The target is a MazF family transcriptional regulator.

Target sequence: MSNSPKARFGEIWSVEFIYPNDPKYKQKVQKIYKITPITKLVLIISDHTIQRPTYIGVLLTSQSNINSGIKLSKGTANLHKLSFVQPYQIYTFPKKQLKNKIGELPSSYMLDVYENVLKEINFTWYLDNIDT

Starting minibinder sequence: SMALKMSRVLARLYLNAVRNGSAENFQTVLELMMKRSIEEASPEDRPEARRIADEAMAEGARLR

In silico complex, binder last:
């Protein structure tokens, strides 16, 4: 009962999101120039059994002109259209930014996601340098 | 051998996940990574990569 996290590893959630390099986000005129977050889908990649106030996730996109990333066919994890996981779009989200659970990605897809995330965070360097 | 280093790291991560009671599907992903590491290993390294993975999964089963 005390270990009932909001989101779990492998789940896809909708989030209210503002890109960190958005010019409106960096300006001190937020009262005059209202920042409107966009809705993005995020795949949770952090281990929900570790109690933390934030989740780590990677963004999804449905834009057909972006063919990089891990392809998720329509219907996978209840997705309404063809989507791509973007392993280089890694962000942290407070729990309250997670709005709606969309679905859950099977473990075989999470394998591909995790391998690509590891590459993006330079895991090759780690393997080259761990010892021996 | 880079493949054997990967297998040993994955085995360690897997056993830590089992010991810590990490999410079951995360433990499954680590198992799948060990299996893929075996498949991608050279024929020379594949038997040792398999032995590393098999030993880790057997130990993980005992820990559960």
């Amino acid at each position: 009962m005390s270990n009932s996290p909001k989101a779990r590893f492998g789940e896809i959630w909708s989030v209210e999101f503002i890109y960190p390099n958005d010019p409106k986000y960096k300006q001190k005129v937020q009262k005059i120039y209202k920042i409107t977050p966009i809705t993005k889908l995020v795949l949770i990649i952090s281990d929900h059994t570790i109690q933390r106030p934030t989740y780590i996730g990677v963004l999804l996109t449905s834009q057909s002109n972006i063919n990089s990333g891990i392809k998720l066919s329509k219907g996978t994890a209840n997705l309404h259209k063809l989507s791509f996981v973007q392993p280089y779009q890694i962000y942290t989200f407070p729990k309250k930014q997670l709005k709606n659970k969309i679905g859950e990605l099977p473990s075989s897809y999470m394998l591909d996601v995790y391998e690509n995330v590891l590459k993006e965070i330079n895991f090759t360097w780690y393997l080259d340098n761990i010892d021996t | 051998s880079m493949a054997l280093k990967m297998s040993r790291v994955l085995a360690r991560l897997y056993l830590n996940a089992v010991r810590n009671g990490s999410a079951e599907n995360f433990q499954t992903v680590l198992e799948l990574m060990m299996k893929r590491s075996i498949e991608e290993a050279s024929p020379e390294d594949r038997p040792e990569a398999r032995r590393i993975a098999d030993e880790a999964m057997a130990e993980g089963a005992r820990l559960r």

Every structure and binding effect described here was predicted by computation, not measured.

The first mutant combined M2R and M6F, in the binder's first helix, with E40R, in its second, and predicted binding improved. R2 kept the methionine's contact with target L127 and replaced packing against D128 with a salt bridge. F6 lay against target F123 and L127, as M6 had. E40 had made no lasting contact, whereas R40 paired with target E115. Both arginines thus met acidic partners, although no single edit could be credited. All three entered the baseline, the best design so far.

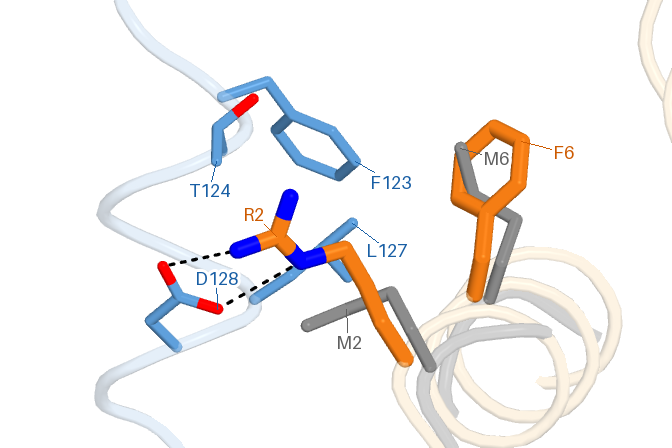
M2R and M6F are shown near target F123, T124, L127 and D128, with old side chains gray, new ones orange and target residues blue. The close-ups each come from a single predicted structure, whose polar contacts are dashed; only those that persist from model to model count as bonds in the text.

With R40L, the binder was modelled as looser than the baseline. Leucine could not form the salt bridge to target E115 and found no stable partner in its place. New contacts between binder K5 and target L127 did not compensate. The charge pair therefore appeared to be useful, and R40 stayed.

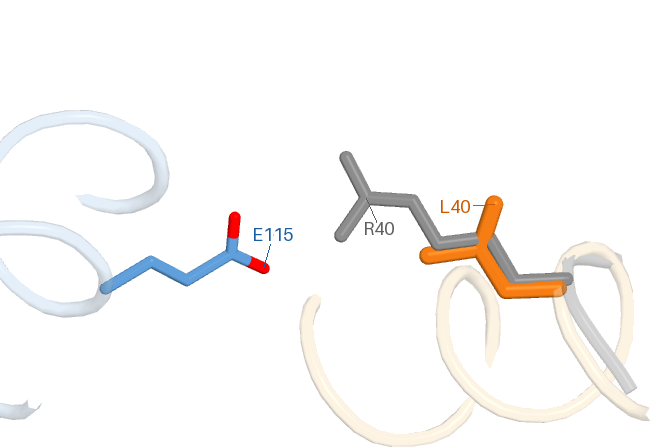
R40L is shown with target E115.

Together, R8S, F26Y and R36H were predicted to weaken binding greatly, and the mutant could not be placed reliably on the target. In the baseline, binder R8 had only grazed target T132, F26 had rested on F9 and Y114, and R36 had lain against L111 while forming salt bridges with D112 and E115. Histidine, shorter and mostly uncharged, would struggle to keep those bridges, but either of the other edits might also have contributed. None was kept.

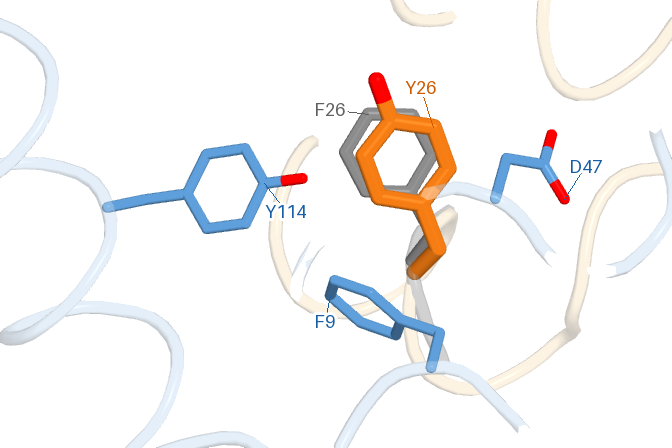
F26Y is shown with target F9, D47 and Y114.

A23I, in the loop between the binder's helices, sharply weakened predicted binding. The alanine had just brushed target D47, H48 and T49, and with isoleucine no dependable bound arrangement emerged. A larger, branched, nonpolar side chain may have crowded this polar target loop or strained the binder's own turn. Alanine was retained.

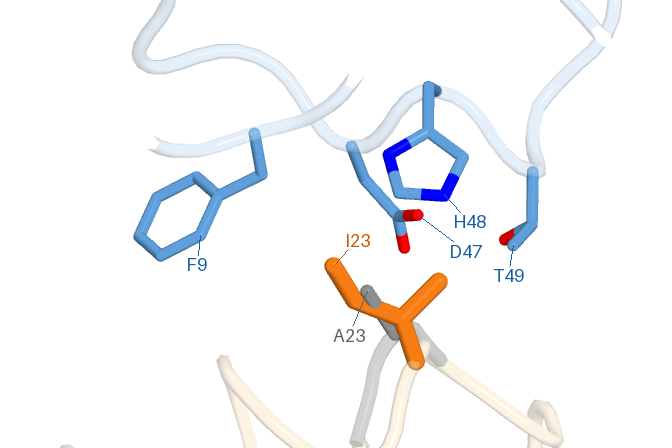
A23I is shown with target F9, D47, H48 and T49.

For F26L, in the second helix, predicted binding held steady. Leucine preserved the phenylalanine's contacts with target F9 and Y114 and also touched D47, while binder V29 gained contact with Y114. An aromatic ring was apparently not essential here, but leucine offered no clear advantage, and the baseline stood.

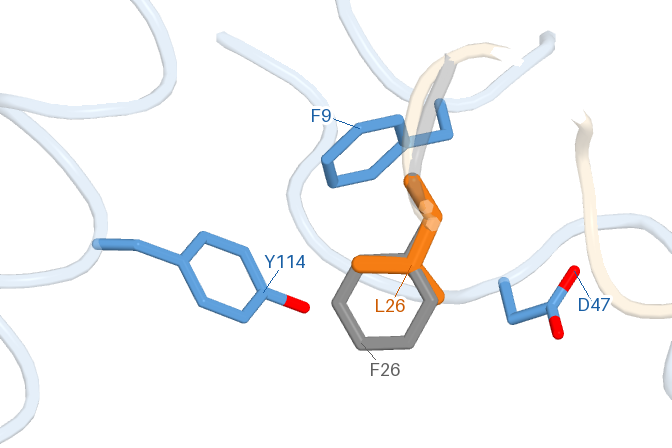
F26L is shown with target F9, D47 and Y114.

The F26W mutant was expected to bind far more loosely than the baseline. Where phenylalanine had fitted against target F9 and Y114, tryptophan yielded no trustworthy model of the complex. Since the smaller leucine had been tolerated, the likely explanation was too little room for the double ring. The edit was dropped.

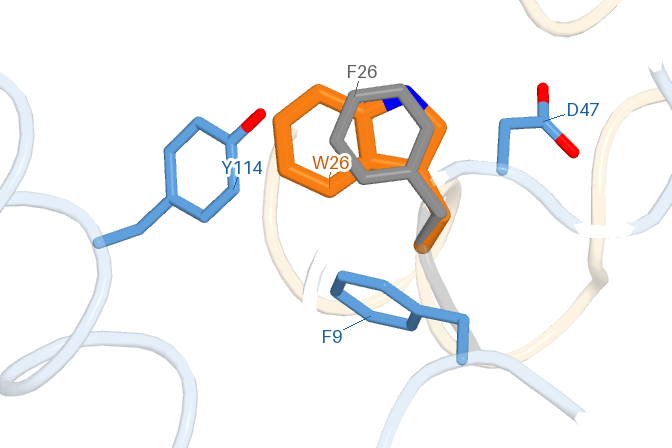
F26W is shown with target F9, D47 and Y114.

The combination of R2H, F6M and M33R was predicted to weaken binding severely, leaving the binder's position uncertain. The edits removed the arginine that paired with target D128, the ring that lay on F123 and L127, and the methionine that covered L111. Placing a charge against that leucine was plausibly costly, though its effect could not be separated from the others. The baseline was unchanged.

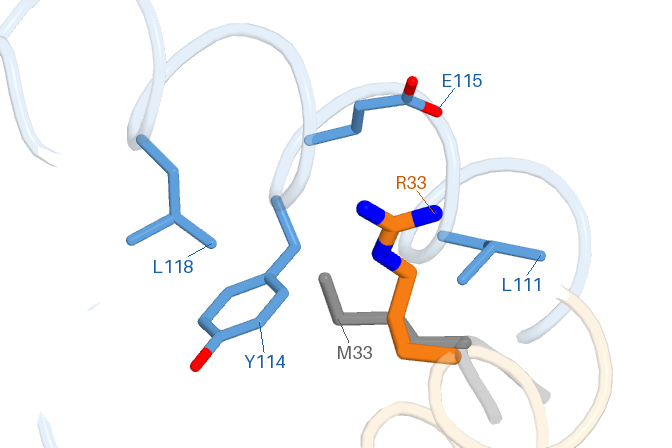
M33R is shown with target L111, Y114, E115 and L118.

K5E, in the first helix, greatly reduced predicted affinity. The lysine had made only glancing contact with target L127, D128, I130 and T132. Glutamate rested against I130 but brought its negative charge close to target D131, and binder T28 lost contact with target S107. Repulsion from this acidic stretch was the probable cause, suggesting that even a lightly engaged residue could matter through its charge. K5 stayed.

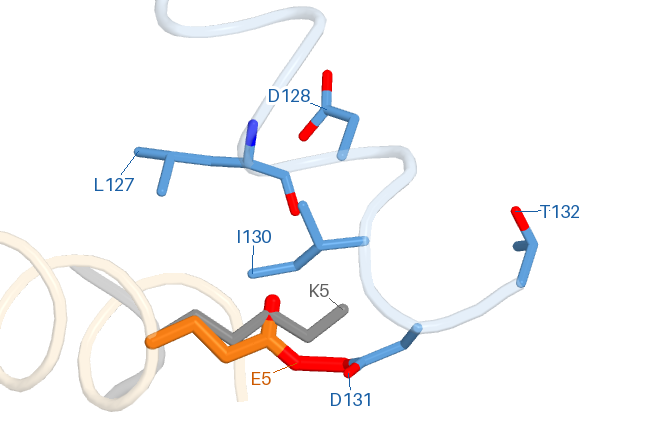
K5E is shown with target L127, D128, I130, D131 and T132.

Predicted binding was about the same after V9I. In the first helix, valine had touched target Y126 and L127; isoleucine kept Y126 and traded L127 for F123. Binder K5 also gained a hydrogen bond to the backbone of target L127. This hydrophobic patch seemed to accept either branched side chain, and valine remained.

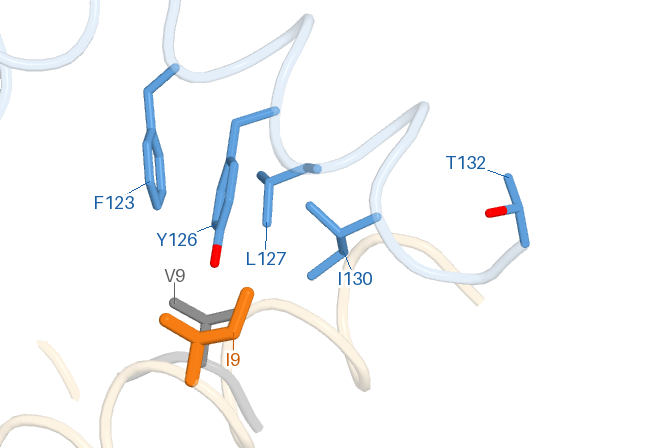
V9I is shown with target F123, Y126, L127, I130 and T132.

With F26Q, the binder was modelled as tighter than the baseline. Glutamine gave up the ring's contact with target Y114, kept F9, and both packed against and hydrogen-bonded to D47. Binder N25 shifted its backbone hydrogen bond from target F9 to L105, and binder K5 settled against target I130 and T132. Leucine had also reached D47 but could not hydrogen-bond to it, so the amide probably made the difference. F26Q joined the baseline.

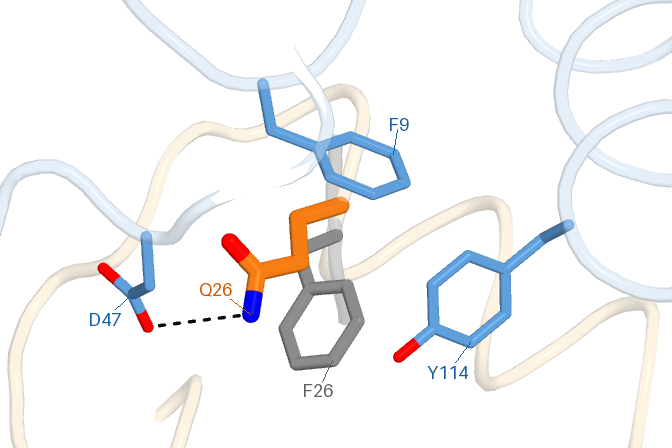
F26Q is shown with target F9, D47 and Y114.

A mutant carrying V9N, Q26L and L32V was predicted to bind much more weakly, and no credible complex was obtained. Asparagine put a polar group where valine had met target Y126, leucine removed the hydrogen bond to target D47, and valine shortened the side chain that had reached target S107 and L111. Leucine at binder position 26 had been tolerated earlier, so it seemed unlikely to explain the whole loss. All three edits were discarded.

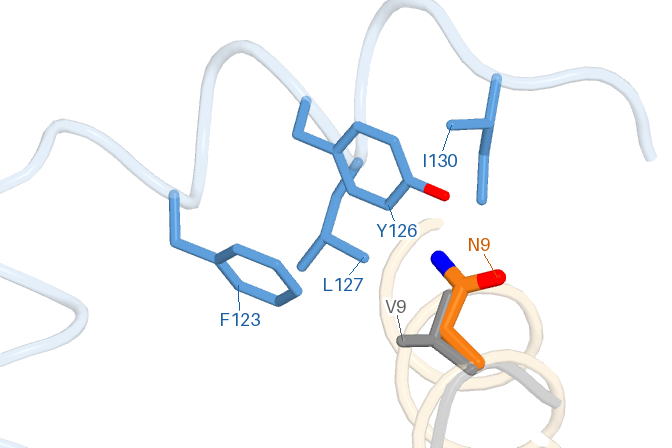
V9N, laid onto the earlier design's pose, is shown with target F123, Y126, L127 and I130.

L13S, in the first helix, had essentially no effect on predicted binding. Neither leucine nor serine made a persistent contact with the target, although binder K5 slipped off target I130. The position appeared to contribute little to the interface, and the baseline kept leucine.

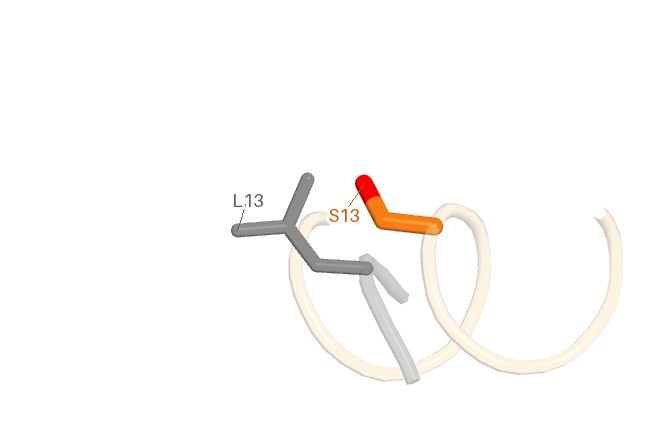
L13S is shown, with no target residue close enough to be drawn.

For L10M, in the same helix, predicted binding improved. Leucine had formed no consistent contact, but methionine reached target F123. Binder V9 also met that residue and binder L30 met target Y114, while binder K5 and R36 lost their packing against target T132 and E115, respectively. The longer, flexible side chain probably allowed a closer fit around the target's aromatic residues. L10M was carried forward.

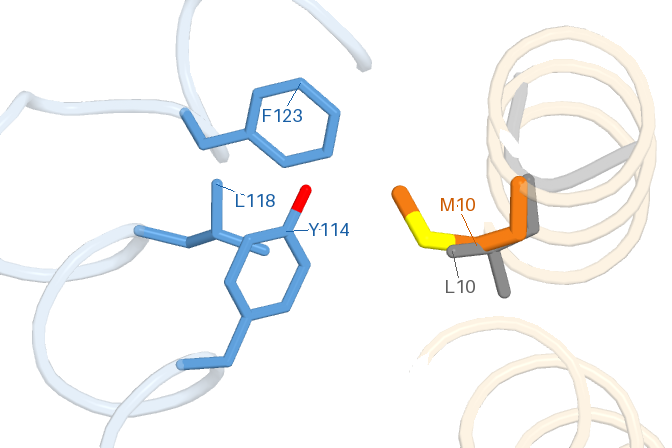
L10M is shown with target Y114, L118 and F123.

With M10E, A23R and L30M, the binder was expected to be far looser than the baseline, and its placement became unreliable. Previously, M10 had contacted target F123, A23 target R8, and L30 target Y114. Glutamate would bring a charge into a hydrophobic patch, while arginine would add bulk and positive charge beside another arginine. Either was a plausible cause, but no edit was isolated, and none was kept.

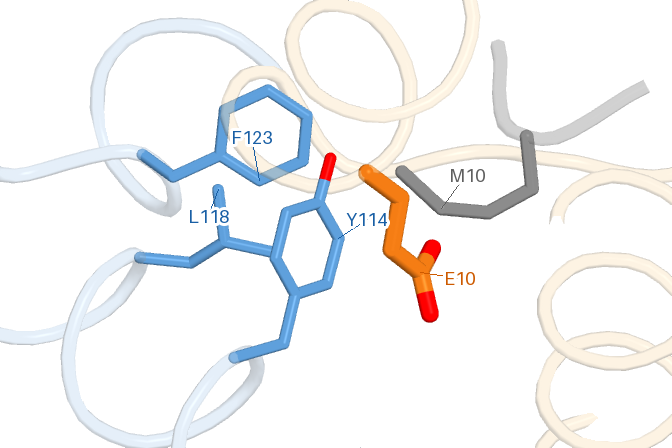
M10E, laid onto the earlier design's pose, is shown with target Y114, L118 and F123.

F6M, L32F and R40F together were predicted to weaken binding markedly, with no well-defined complex. They removed the ring on target F123 and L127, enlarged the side chain beside target S107 and L111, and abolished R40's salt bridge to target E115. Losing that bridge had already appeared costly with R40L, but the share of each edit here remained unknown. The baseline stood.

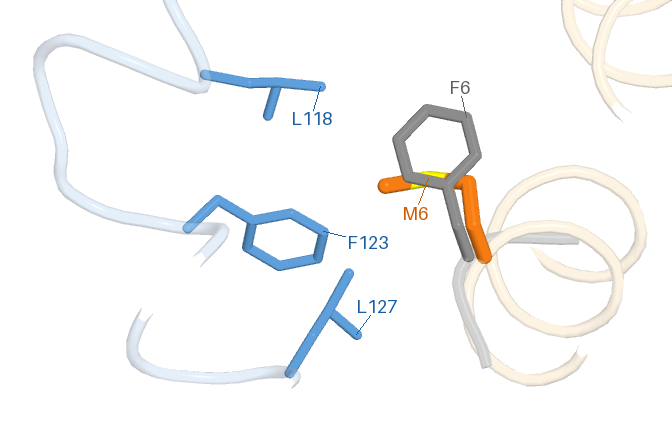
F6M is shown with target L118, F123 and L127.

R2H, V29W and R40Q in combination lowered predicted affinity drastically, and the binder took up no convincing position. V29 had nestled among target F9, S107, M110 and Y114, where tryptophan would probably be too large. The other edits removed the arginines paired with target D128 and E115. Crowding and lost charge pairs could both have contributed, and the mutant was set aside.

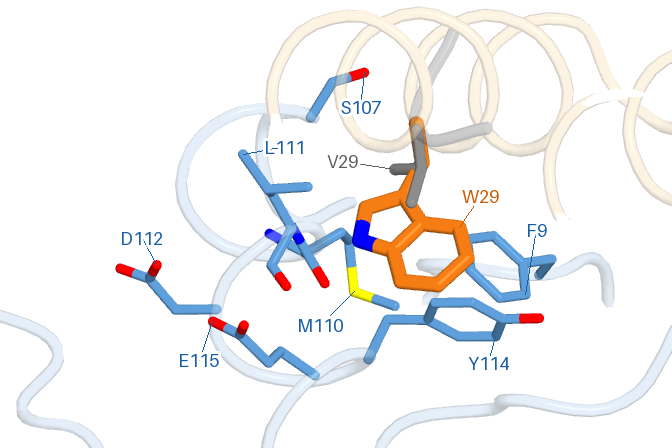
V29W, laid onto the earlier design's pose, is shown with target F9, S107, M110, L111, D112, Y114 and E115.

After N25H, near the start of the second helix, predicted binding worsened. Histidine kept the asparagine's hydrogen bonds to target S107 and the backbone of L105, but lost the bond to E104 and the contact with F9. Binder T28 and L32 also came away from target S107, although binder K5 regained target T132. The compact amide apparently fitted this polar site better than the ring, so N25 stayed.

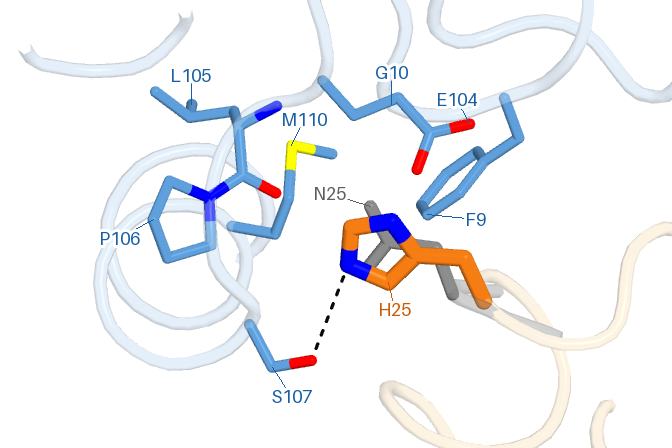
N25H is shown with target F9, G10, E104, L105, P106, S107 and M110.

The best design overall carried M2R, M6F, L10M, F26Q and E40R. It was predicted to bind far better than the starting minibinder, with a confidently modelled interface.

Final sequence: SRALKFSRVMARLYLNAVRNGSAENQQTVLELMMKRSIERASPEDRPEARRIADEAMAEGARLR

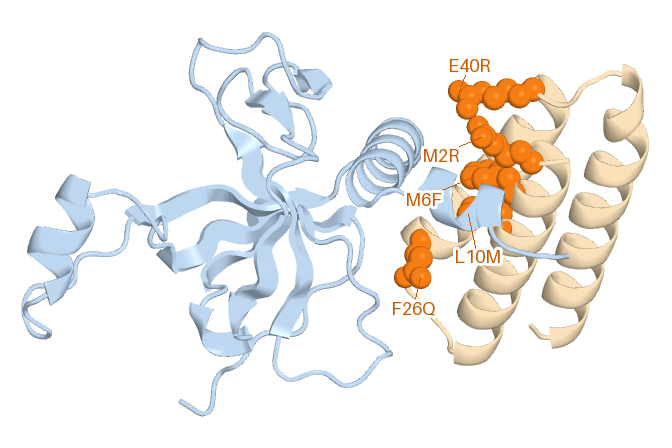
The final complex is shown with the target pale blue, the binder pale orange and the side chains that differ from the start as orange spheres.

For this target, the predictions favored a hydrophobic center bordered by well-matched polar groups. In the binder's first helix, F6, V9 and M10 covered the target patch formed by F123, Y126 and L127, with isoleucine also acceptable at position 9. In the second, V29, L30, L32 and M33 supplied nonpolar packing across target F9, M110, L111 and Y114.

Around that center, the favored design placed positive side chains by the target's acids: R2 with target D128, K5 near the stretch containing target D131, R36 with target D112 and E115, and R40 with target E115. Amides were preferred at binder positions 25 and 26, where asparagine hydrogen-bonded to target E104, L105 and S107, and glutamine joined binder S22 in bonding to target D47.

The predictions argued against an acid at binder position 5, isoleucine in place of the small A23, histidine at 25, tryptophan at 26, and leucine in place of R40. Charges within the hydrophobic center and extra bulk at 29 or 32 also looked unfavorable, though that evidence came only from mutants with several edits.